# Mutating a nanobody against a lactococcin 972 family bacteriocin

Target, a lactococcin 972 family bacteriocin from Vagococcus salmoninarum: MIIATLLLTTASTALATASLNDRHSGSEVVSETTRYEDGPMAGGWWTRGKSGSNLISEYKHYTKEGRGSCRNGNATFSDGGWKPAETWSKSKVGYTLLGGNKVYYDYK

Starting nanobody (VHH): DVQLVESGGGLVQAGGSLRLSCAASGFTFRDYQMYWGRQAPGKGREWVSGIFGPRGIKAYASSVKGRFTISRDNAKNTLYLQMNNLKPEDTALYYCVKVMDSGGDLYSSLQNEFYWGQGTQVTVSS

Predicted complex (target, then binder):
Amino acid sequence: MIIATLLLTTASTALATASLNDRHSGSEVVSETTRYEDGPMAGGWWTRGKSGSNLISEYKHYTKEGRGSCRNGNATFSDGGWKPAETWSKSKVGYTLLGGNKVYYDYK
Amino acid sequence: DVQLVESGGGLVQAGGSLRLSCAASGFTFRDYQMYWGRQAPGKGREWVSGIFGPRGIKAYASSVKGRFTISRDNAKNTLYLQMNNLKPEDTALYYCVKVMDSGGDLYSSLQNEFYWGQGTQVTVSS
């Protein structure tokens, strides 16, 4: 079933809409009130949020390929790339004070 | 019955060290991802560290990385947290945590459920 993956590439927002069937991805909006967080997520560990003046997403899946990515309010996107199991995928961009900051994880 | 019994907490001065232990029973310990979590007074629970798989792959919250070390002894069904260079902000009730299911490709929904122990208190004086 490729299906879940239809309209992937153009979104740039990396909605990963096609992978929501099995929770192969997730995202969070990051604001001034959102905590910088570390913890288990979907069979991996996800570190994400605002760190100083930066927006960060770092993801490591324990048994599958994992990917961390993030996009700020100026549409600048950082892609940590797909990494093998047990390897960190790290992304970072400047945090945008006017909003539009979003962090993502993916696994396959 | 799943049981997780934490021990090793106590009062320590800033800069000091403690080693927490979690005795686990009621499940095949080596098959499960295990975690430490904590809750400071008046705050929500937060994750501290996790350990996974046969090679014991480890992860840490950024607030403790470089100071805390998670480990496990599968022969003794015991999870450990070595805490060095303790700070007053590390004061919390520390919990041993087991994932409810070690399942395969359905892990996103299954990995969101956790069994928490009763906790051991760590107090770091300034």
């Amino acid at each position: 079933m490729i299906i879940a993956t239809l309209l992937l590439t153009t979104a740039s927002t990396a909605l990963a809409t096609a992978s929501l069937n099995d929770r192969h991805s997730g995202s969070e909006v990051v604001s001034e009130t959102t905590r910088y967080e570390d913890g288990p997520m979907a069979g991996g560990w996800w570190t994400r949020g605002k760190s100083g003046s930066n927006l960060i997403s770092e993801y490591k899946h324990y048994t599958k390929e994992g990917r961390g990515s993030c996009r700020n309010g100026n549409a600048t996107f950082s892609d940590g790339g797909w990494k093998p199991a047990e390897t960190w995928s790290k992304s970072k961009v400047g945090y945008t004070l006017l909003g539009g900051n979003k962090v993502y994880y993916d696994y396959k | 019955d799943v049981q997780l019994v934490e021990s090793g907490g106590g009062l320590v001065q800033a800069g000091g060290s403690l080693r927490l232990s979690c005795a686990a029973s009621g499940f095949t310990f080596r098959d499960y991802q295990m975690y430490w979590g904590r809750q400071a007074p008046g705050k929500g629970r937060e994750w501290v560290s996790g350990i996974f798989g046969p090679r014991g792959i480890k992860a840490y919250a950024s607030s403790v990385k470089g100071r805390f070390t998670i480990s496990r002894d599968n022969a003794k069904n015991t999870l450990y947290l070595q805490m060095n260079n303790l700070k007053p902000e590390d004061t919390a009730l520390y919990y041993c945590v087991k994932v409810m299911d070690s399942g395969g490709d359905l892990y996103s929904s299954l990995q969101n459920e956790f069994y928490w122990g009763q906790g051991t208190q760590v107090t770091v004086s300034s």

The site spans strands and neighbouring loops of the target. It offers the ring surfaces of Pro40, Trp45, Tyr62 and Trp88, the small residues Ala42 and Gly43, and charged side chains including Asp38, Lys60 and Glu86. Residues are numbered sequentially along each chain, without an antibody numbering scheme.

All structures and binding effects described here are inferred by computation, and none is measured. Each round mutates the working design, the best so far. At first this is the starting nanobody, which cannot be placed reliably on the target.

## Round 1: Y35L+F52M+S108L

Y35L+F52M+S108L is predicted to weaken binding. The mutations replace aromatic rings in CDR1 and CDR2 and a small polar residue in CDR3 with nonaromatic hydrophobic side chains. Neither sequence has a dependable pose, so contacts cannot explain the difference. The starting nanobody is kept.

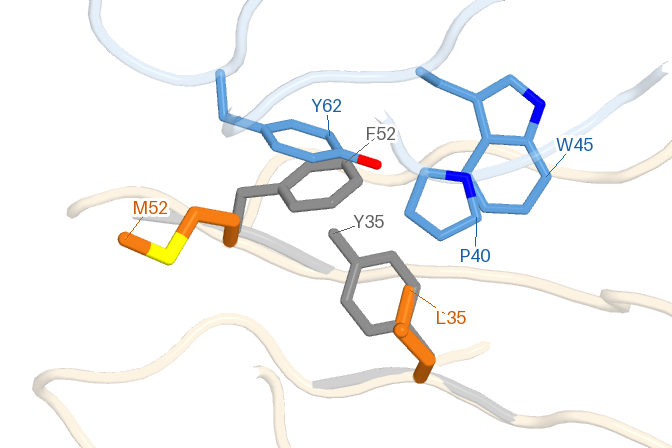
Y35L and F52M are shown near target Pro40, Trp45 and Tyr62, with old side chains in gray, new ones in orange and target residues in blue. Only one of the repeated predictions is pictured each time, with dashes for its possible hydrogen bonds; the description keeps to bonds found in a majority of the models.

## Round 2: F52I+I57E+A59Y

F52I+I57E+A59Y, all in CDR2, gives a better predicted binder and becomes the working design. A defined pose now emerges. Binder Ile52 rests against target Tyr62, and binder Tyr59 lies against target Trp45, Lys60, Tyr62 and Trp88. Binder Glu57 forms a salt bridge with target Lys60, although it also sits near the like charge of target Glu86. A tyrosine plausibly covers this aromatic patch as alanine cannot, but the round does not separate the contributions.

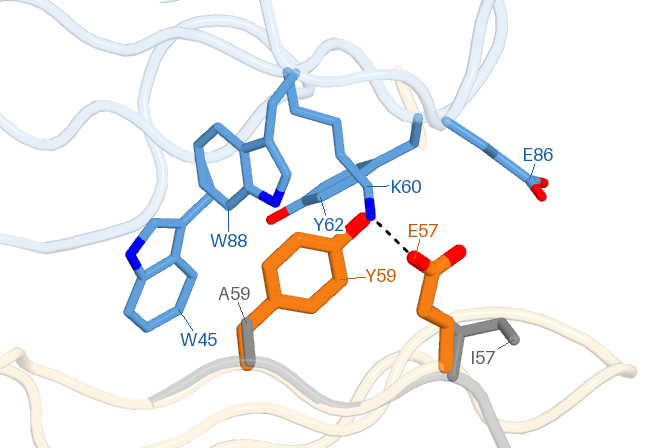
A59Y and I57E are shown with target Trp45, Lys60, Tyr62, Glu86 and Trp88.

## Round 3: Q33N+G103I+L110G

Q33N+G103I+L110G is expected to help and is carried forward. In CDR1, Gln33 packs against target Tyr62, whereas the shorter Asn33 only grazes it. CDR3 positions 103 and 110 make no lasting target contact before or after, so the contacts leave the gain unexplained.

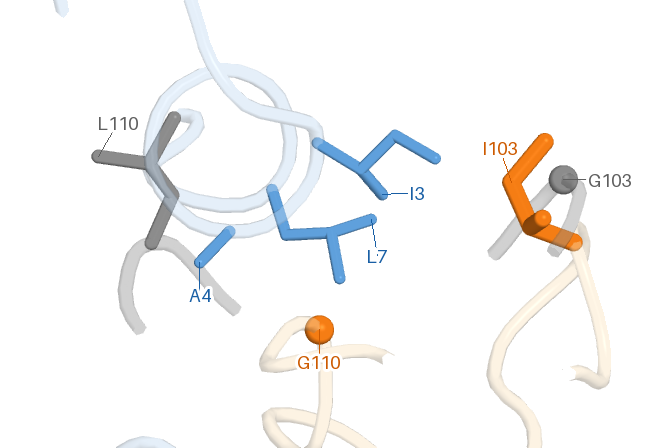
L110G and G103I are shown with target Ile3, Ala4 and Leu7.

## Round 4: N33M+E57K+Y107K

N33M+E57K+Y107K yields a poorer predicted binder and is dropped. Binder Met33 restores packing against target Tyr62, and binder Lys57 exchanges the salt bridge to target Lys60 for one to target Glu86. In CDR3, Lys107 loses the contact that tyrosine makes with target Thr63, and the pose shifts. The new contacts apparently do not repay the losses, though no single mutation can be blamed.

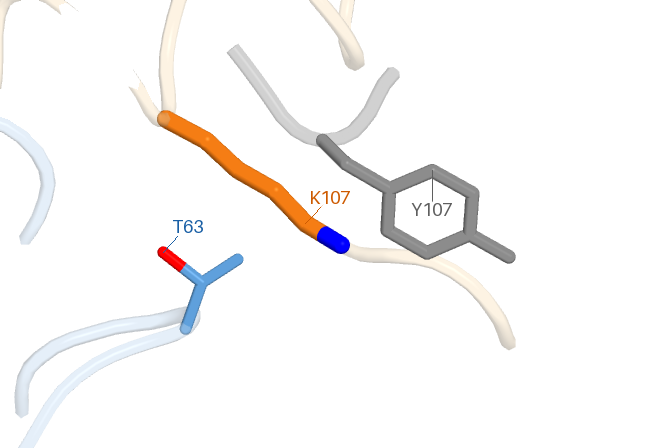
Y107K is shown with target Thr63.

## Round 5: D101G

D101G is predicted to strengthen binding and joins the working design. Neither residue at this CDR3 position holds a target contact, but the pose shifts and binder Asn112 gains a hydrogen bond to the backbone of target Ala42. The effect is probably indirect: removing a charge or adding flexibility may let the loop settle differently.

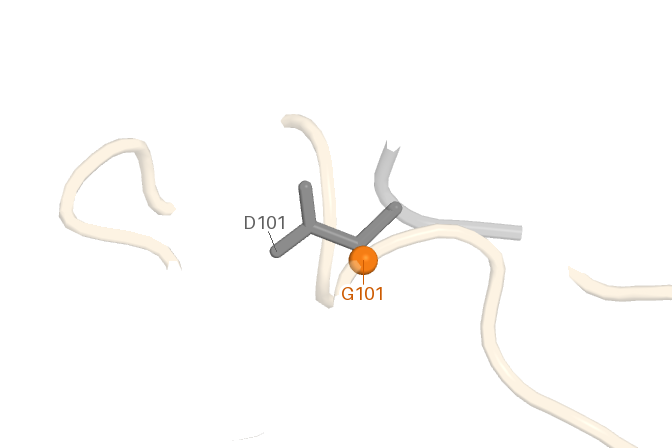
D101G is shown, with no target residue close enough to draw.

## Round 6: R55D+S108H+N112L

R55D+S108H+N112L is expected to hurt greatly and is discarded. In the working design, CDR2 Arg55 forms a salt bridge with target Glu86. In CDR3, Ser108 packs and hydrogen-bonds with target Tyr107, as Asn112 does with target Ala42. The variant has no reliable pose. Charge reversal near Glu86, added bulk at position 108 and a leucine side chain unable to hydrogen-bond could each contribute.

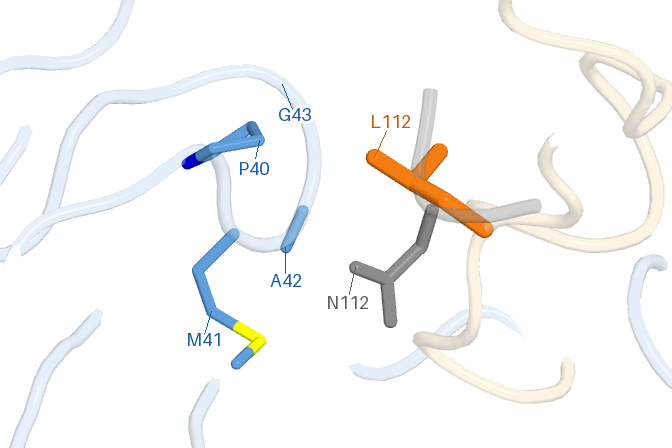
N112L is shown on the earlier pose with target Pro40, Met41, Ala42 and Gly43.

## Round 7: G53Y

G53Y makes a far poorer predicted binder and is not adopted. This CDR2 position has no persistent target contact as either residue, yet the nanobody takes a different pose. Replacing glycine with a large ring may disturb the loop, but direct contacts offer no explanation.

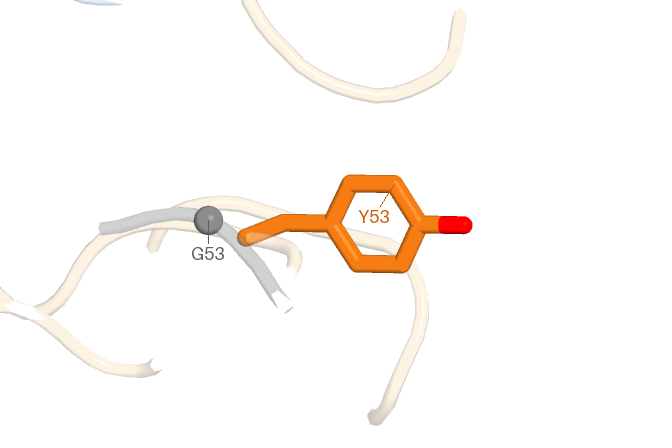
G53Y is shown, with no target residue within drawing distance.

## Round 8: G53Y+V99D+Y107Q

G53Y+V99D+Y107Q is predicted to strengthen binding, and all three mutations are kept. Binder positions 53 and 99 remain without stable target contacts. Binder Tyr107 brushes target Asp22, whereas Gln107 brushes target His24. The pose shifts, and binder Gln111 loses its packing against target Gly43.

These contacts do not account for the gain. Because G53Y alone is strongly unfavorable, one or both CDR3 mutations seem to offset it or change how it is accommodated.

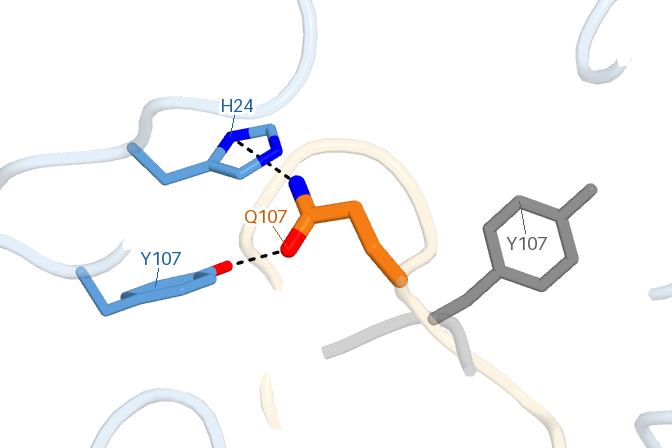
Y107Q in the binder is shown with the target's His24 and Tyr107.

## Round 9: Y35R+Y59F+M100Q

Y35R+Y59F+M100Q is predicted to weaken binding sharply and is rejected. Before mutation, binder Tyr35 packs against target Pro40 and Trp45 and hydrogen-bonds to target Tyr62. Binder Tyr59 covers the aromatic patch, and binder Met100 has no steady partner. Afterwards the complex cannot be modelled with confidence. A charged arginine on a largely nonpolar surface is a plausible cause, although the lost hydroxyl at position 59 or the change at 100 may also matter.

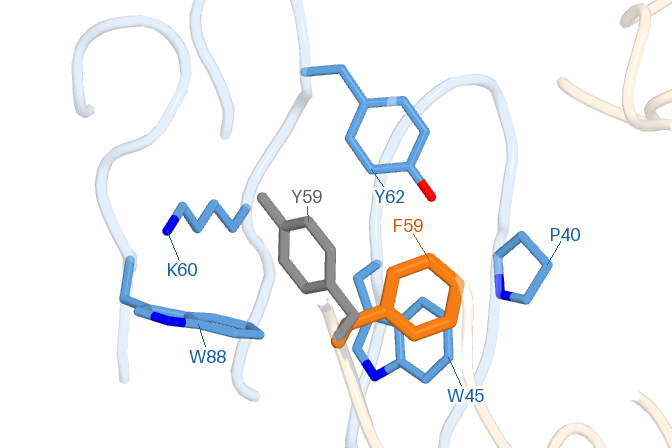
Y59F is shown on the earlier pose with target Pro40, Trp45, Lys60, Tyr62 and Trp88.

## Round 10: S102Y+G104R+F114Y

S102Y+G104R+F114Y, all in CDR3, is expected to hurt, so the working design stands. The larger side chains at binder positions 102 and 104 find no lasting contact, and binder Tyr114 lies against target Pro40 as phenylalanine does. The pose shifts, but the contacts reveal no clear cause for the decline.

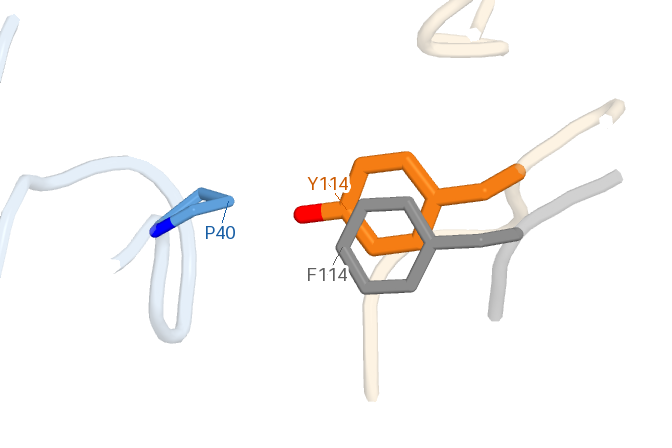
F114Y is shown with target Pro40.

## Round 11: L106F

L106F leaves predicted binding essentially unchanged and is not carried forward. In CDR3, Leu106 only skims target Lys64, and Phe106 has no consistent contact. This fits a peripheral position that contributes little with either side chain.

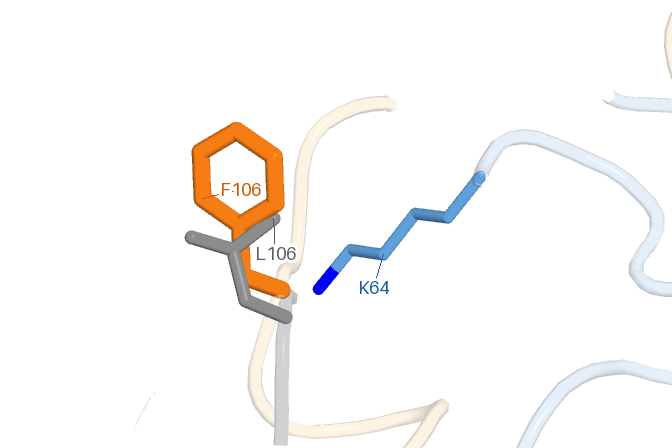
L106F is shown with target Lys64.

## Round 12: I52F+E57I+Y59A

I52F+E57I+Y59A, which undoes round 2, gives a poorer predicted binder and is set aside. Binder Phe52 reaches target Gly44 and Trp45 as well as Tyr62. Binder Ile57 packs against target Tyr62 and Glu86 but lacks the salt bridge to Lys60, and binder Ala59 retains only target Trp45.

As the pose shifts, binder Arg55 gains packing against target Glu86, while binder Tyr35 loses its contact with target Trp45 and its hydrogen bond to Tyr62. The added packing appears insufficient to replace what is lost.

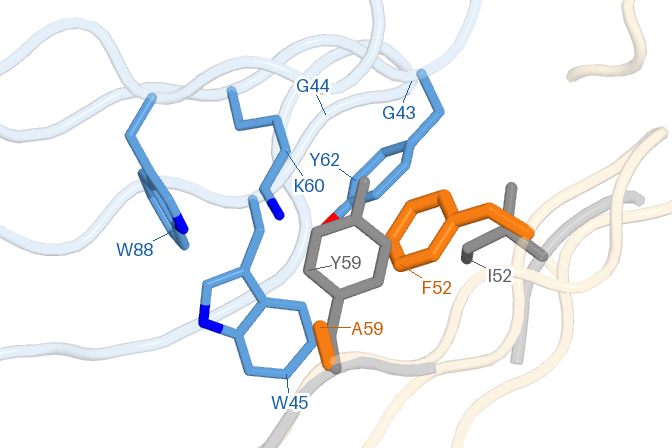
Y59A and I52F are shown with target Gly43, Gly44, Trp45, Lys60, Tyr62 and Trp88.

## Round 13: I52F

I52F alone is expected to hurt severely, and isoleucine stays. Binder Ile52 sits against target Tyr62, whereas the variant has no trustworthy pose. Phenylalanine does fit in round 12, alongside binder Ile57 and Ala59, so its ring may crowd the interface when Glu57 and the bulky Tyr59 are present.

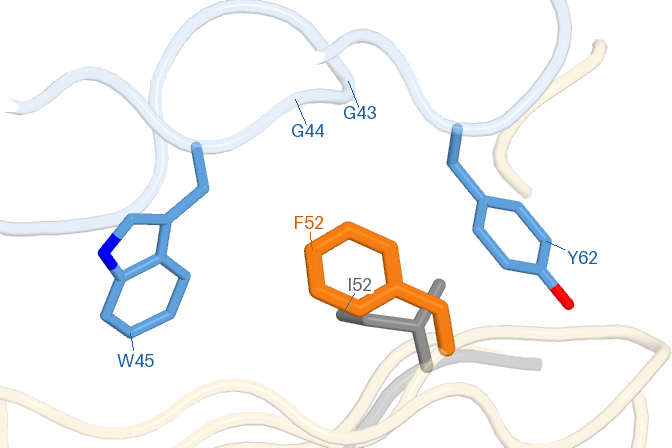
I52F is shown with target Gly43, Gly44, Trp45 and Tyr62.

## Round 14: R55E

R55E is predicted to weaken binding and is not kept. The salt bridge from binder Arg55 to target Glu86 disappears, and Glu55 finds no stable partner. This single mutation suggests that a positive side chain here usefully complements the target's carboxylate.

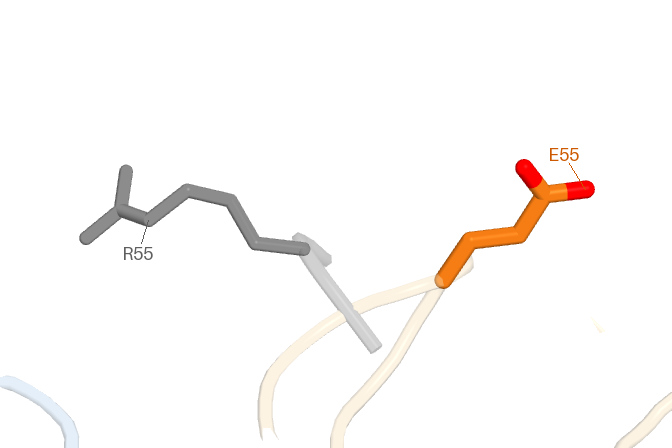
R55E is shown, with no target residue near enough to draw.

## Round 15: Y59G

With Y59G, the nanobody is a much poorer predicted binder, so tyrosine is retained. Glycine removes the side chain that spans target Trp45, Lys60, Tyr62 and Trp88, and no well-defined pose remains. Binder Tyr59 therefore appears to be an anchor, though added backbone flexibility may contribute to the loss.

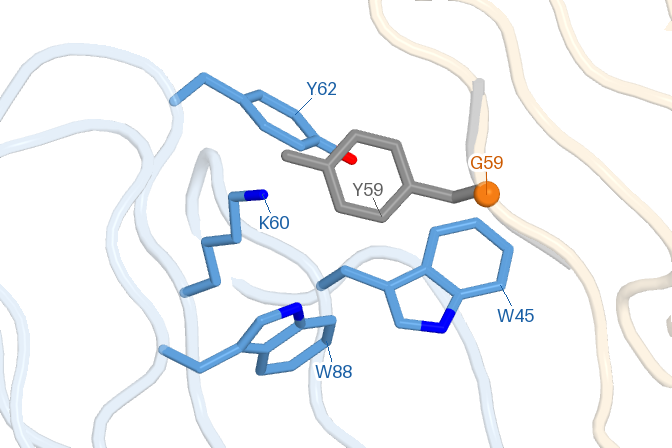
Y59G is shown on the earlier pose with target Trp45, Lys60, Tyr62 and Trp88.

## Round 16: Y35I+Y59D+S102L

Y35I+Y59D+S102L is predicted to weaken binding greatly and is discarded. It removes both binder tyrosines that meet target Trp45 and Tyr62, along with binder Ser102, which has no regular contact. The variant cannot be positioned reliably. Lost aromatic packing and a carboxylate facing the target's rings are likely causes, but their effects are not separated.

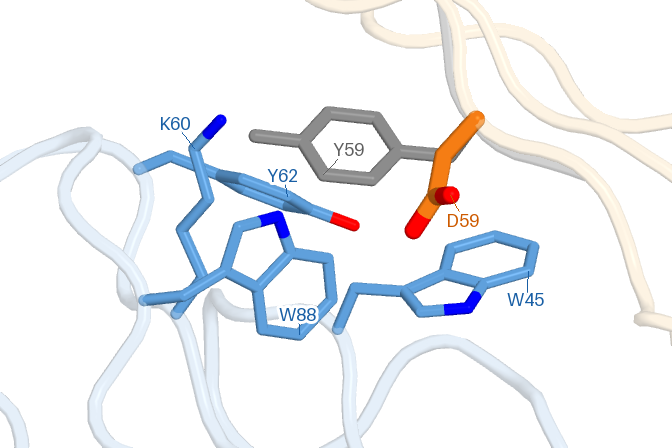
Y59D is shown on the earlier pose with target Trp45, Lys60, Tyr62 and Trp88.

## The final design and what the target favors

The best design overall is the one from round 8: DVQLVESGGGLVQAGGSLRLSCAASGFTFRDYNMYWGRQAPGKGREWVSGIIYPRGEKYYASSVKGRFTISRDNAKNTLYLQMNNLKPEDTALYYCVKDMGSIGDLQSSGQNEFYWGQGTQVTVSS

It carries Q33N+F52I+G53Y+I57E+A59Y+V99D+D101G+G103I+Y107Q+L110G. It is a far better predicted binder than the starting nanobody, and its interface is modelled with confidence.

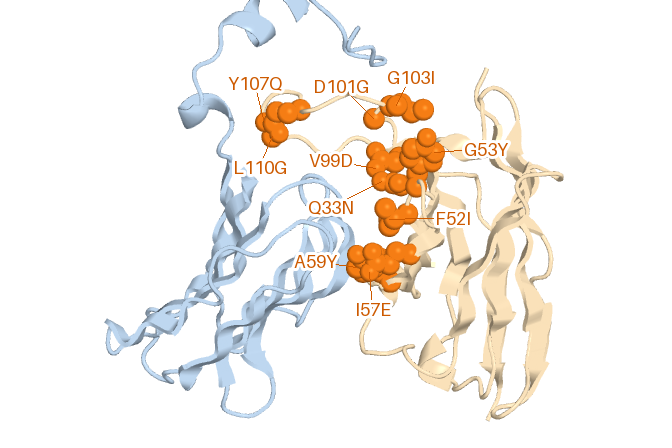
The final complex is shown with the target in pale blue, the binder in pale orange and side chains that differ from the start as orange spheres.

The predictions favor a binder that covers the surface around target Trp45 and Tyr62 with tyrosine at position 59 and the compact hydrophobic isoleucine at 52. Binder Tyr35 adds packing and a hydrogen bond, although it is only mutated in combination. Beside this core, the preferred charges are positive at binder position 55, facing target Glu86, and, less certainly, negative at 57, facing target Lys60.

In CDR3, the modelled interface uses the amide of Asn112 to bond to the backbone of target Ala42 and the ring of Phe114 to cover target Pro40. The framework adds contacts that no mutation tests. Its Trp47 lies on target Gly39 and Pro40, its Ala61 packs against target Asp38, its Ser62 hydrogen-bonds to that same aspartate, and its Arg45 backbone hydrogen-bonds to target Arg35.

The predictions argue against stripping the rings from binder positions 35 and 59, placing phenylalanine at 52 alongside Tyr59, or making 55 acidic. They favor judging loop positions outside the contact surface, such as 53 and 101, in the context of the whole sequence, since mutations there can move the modelled pose.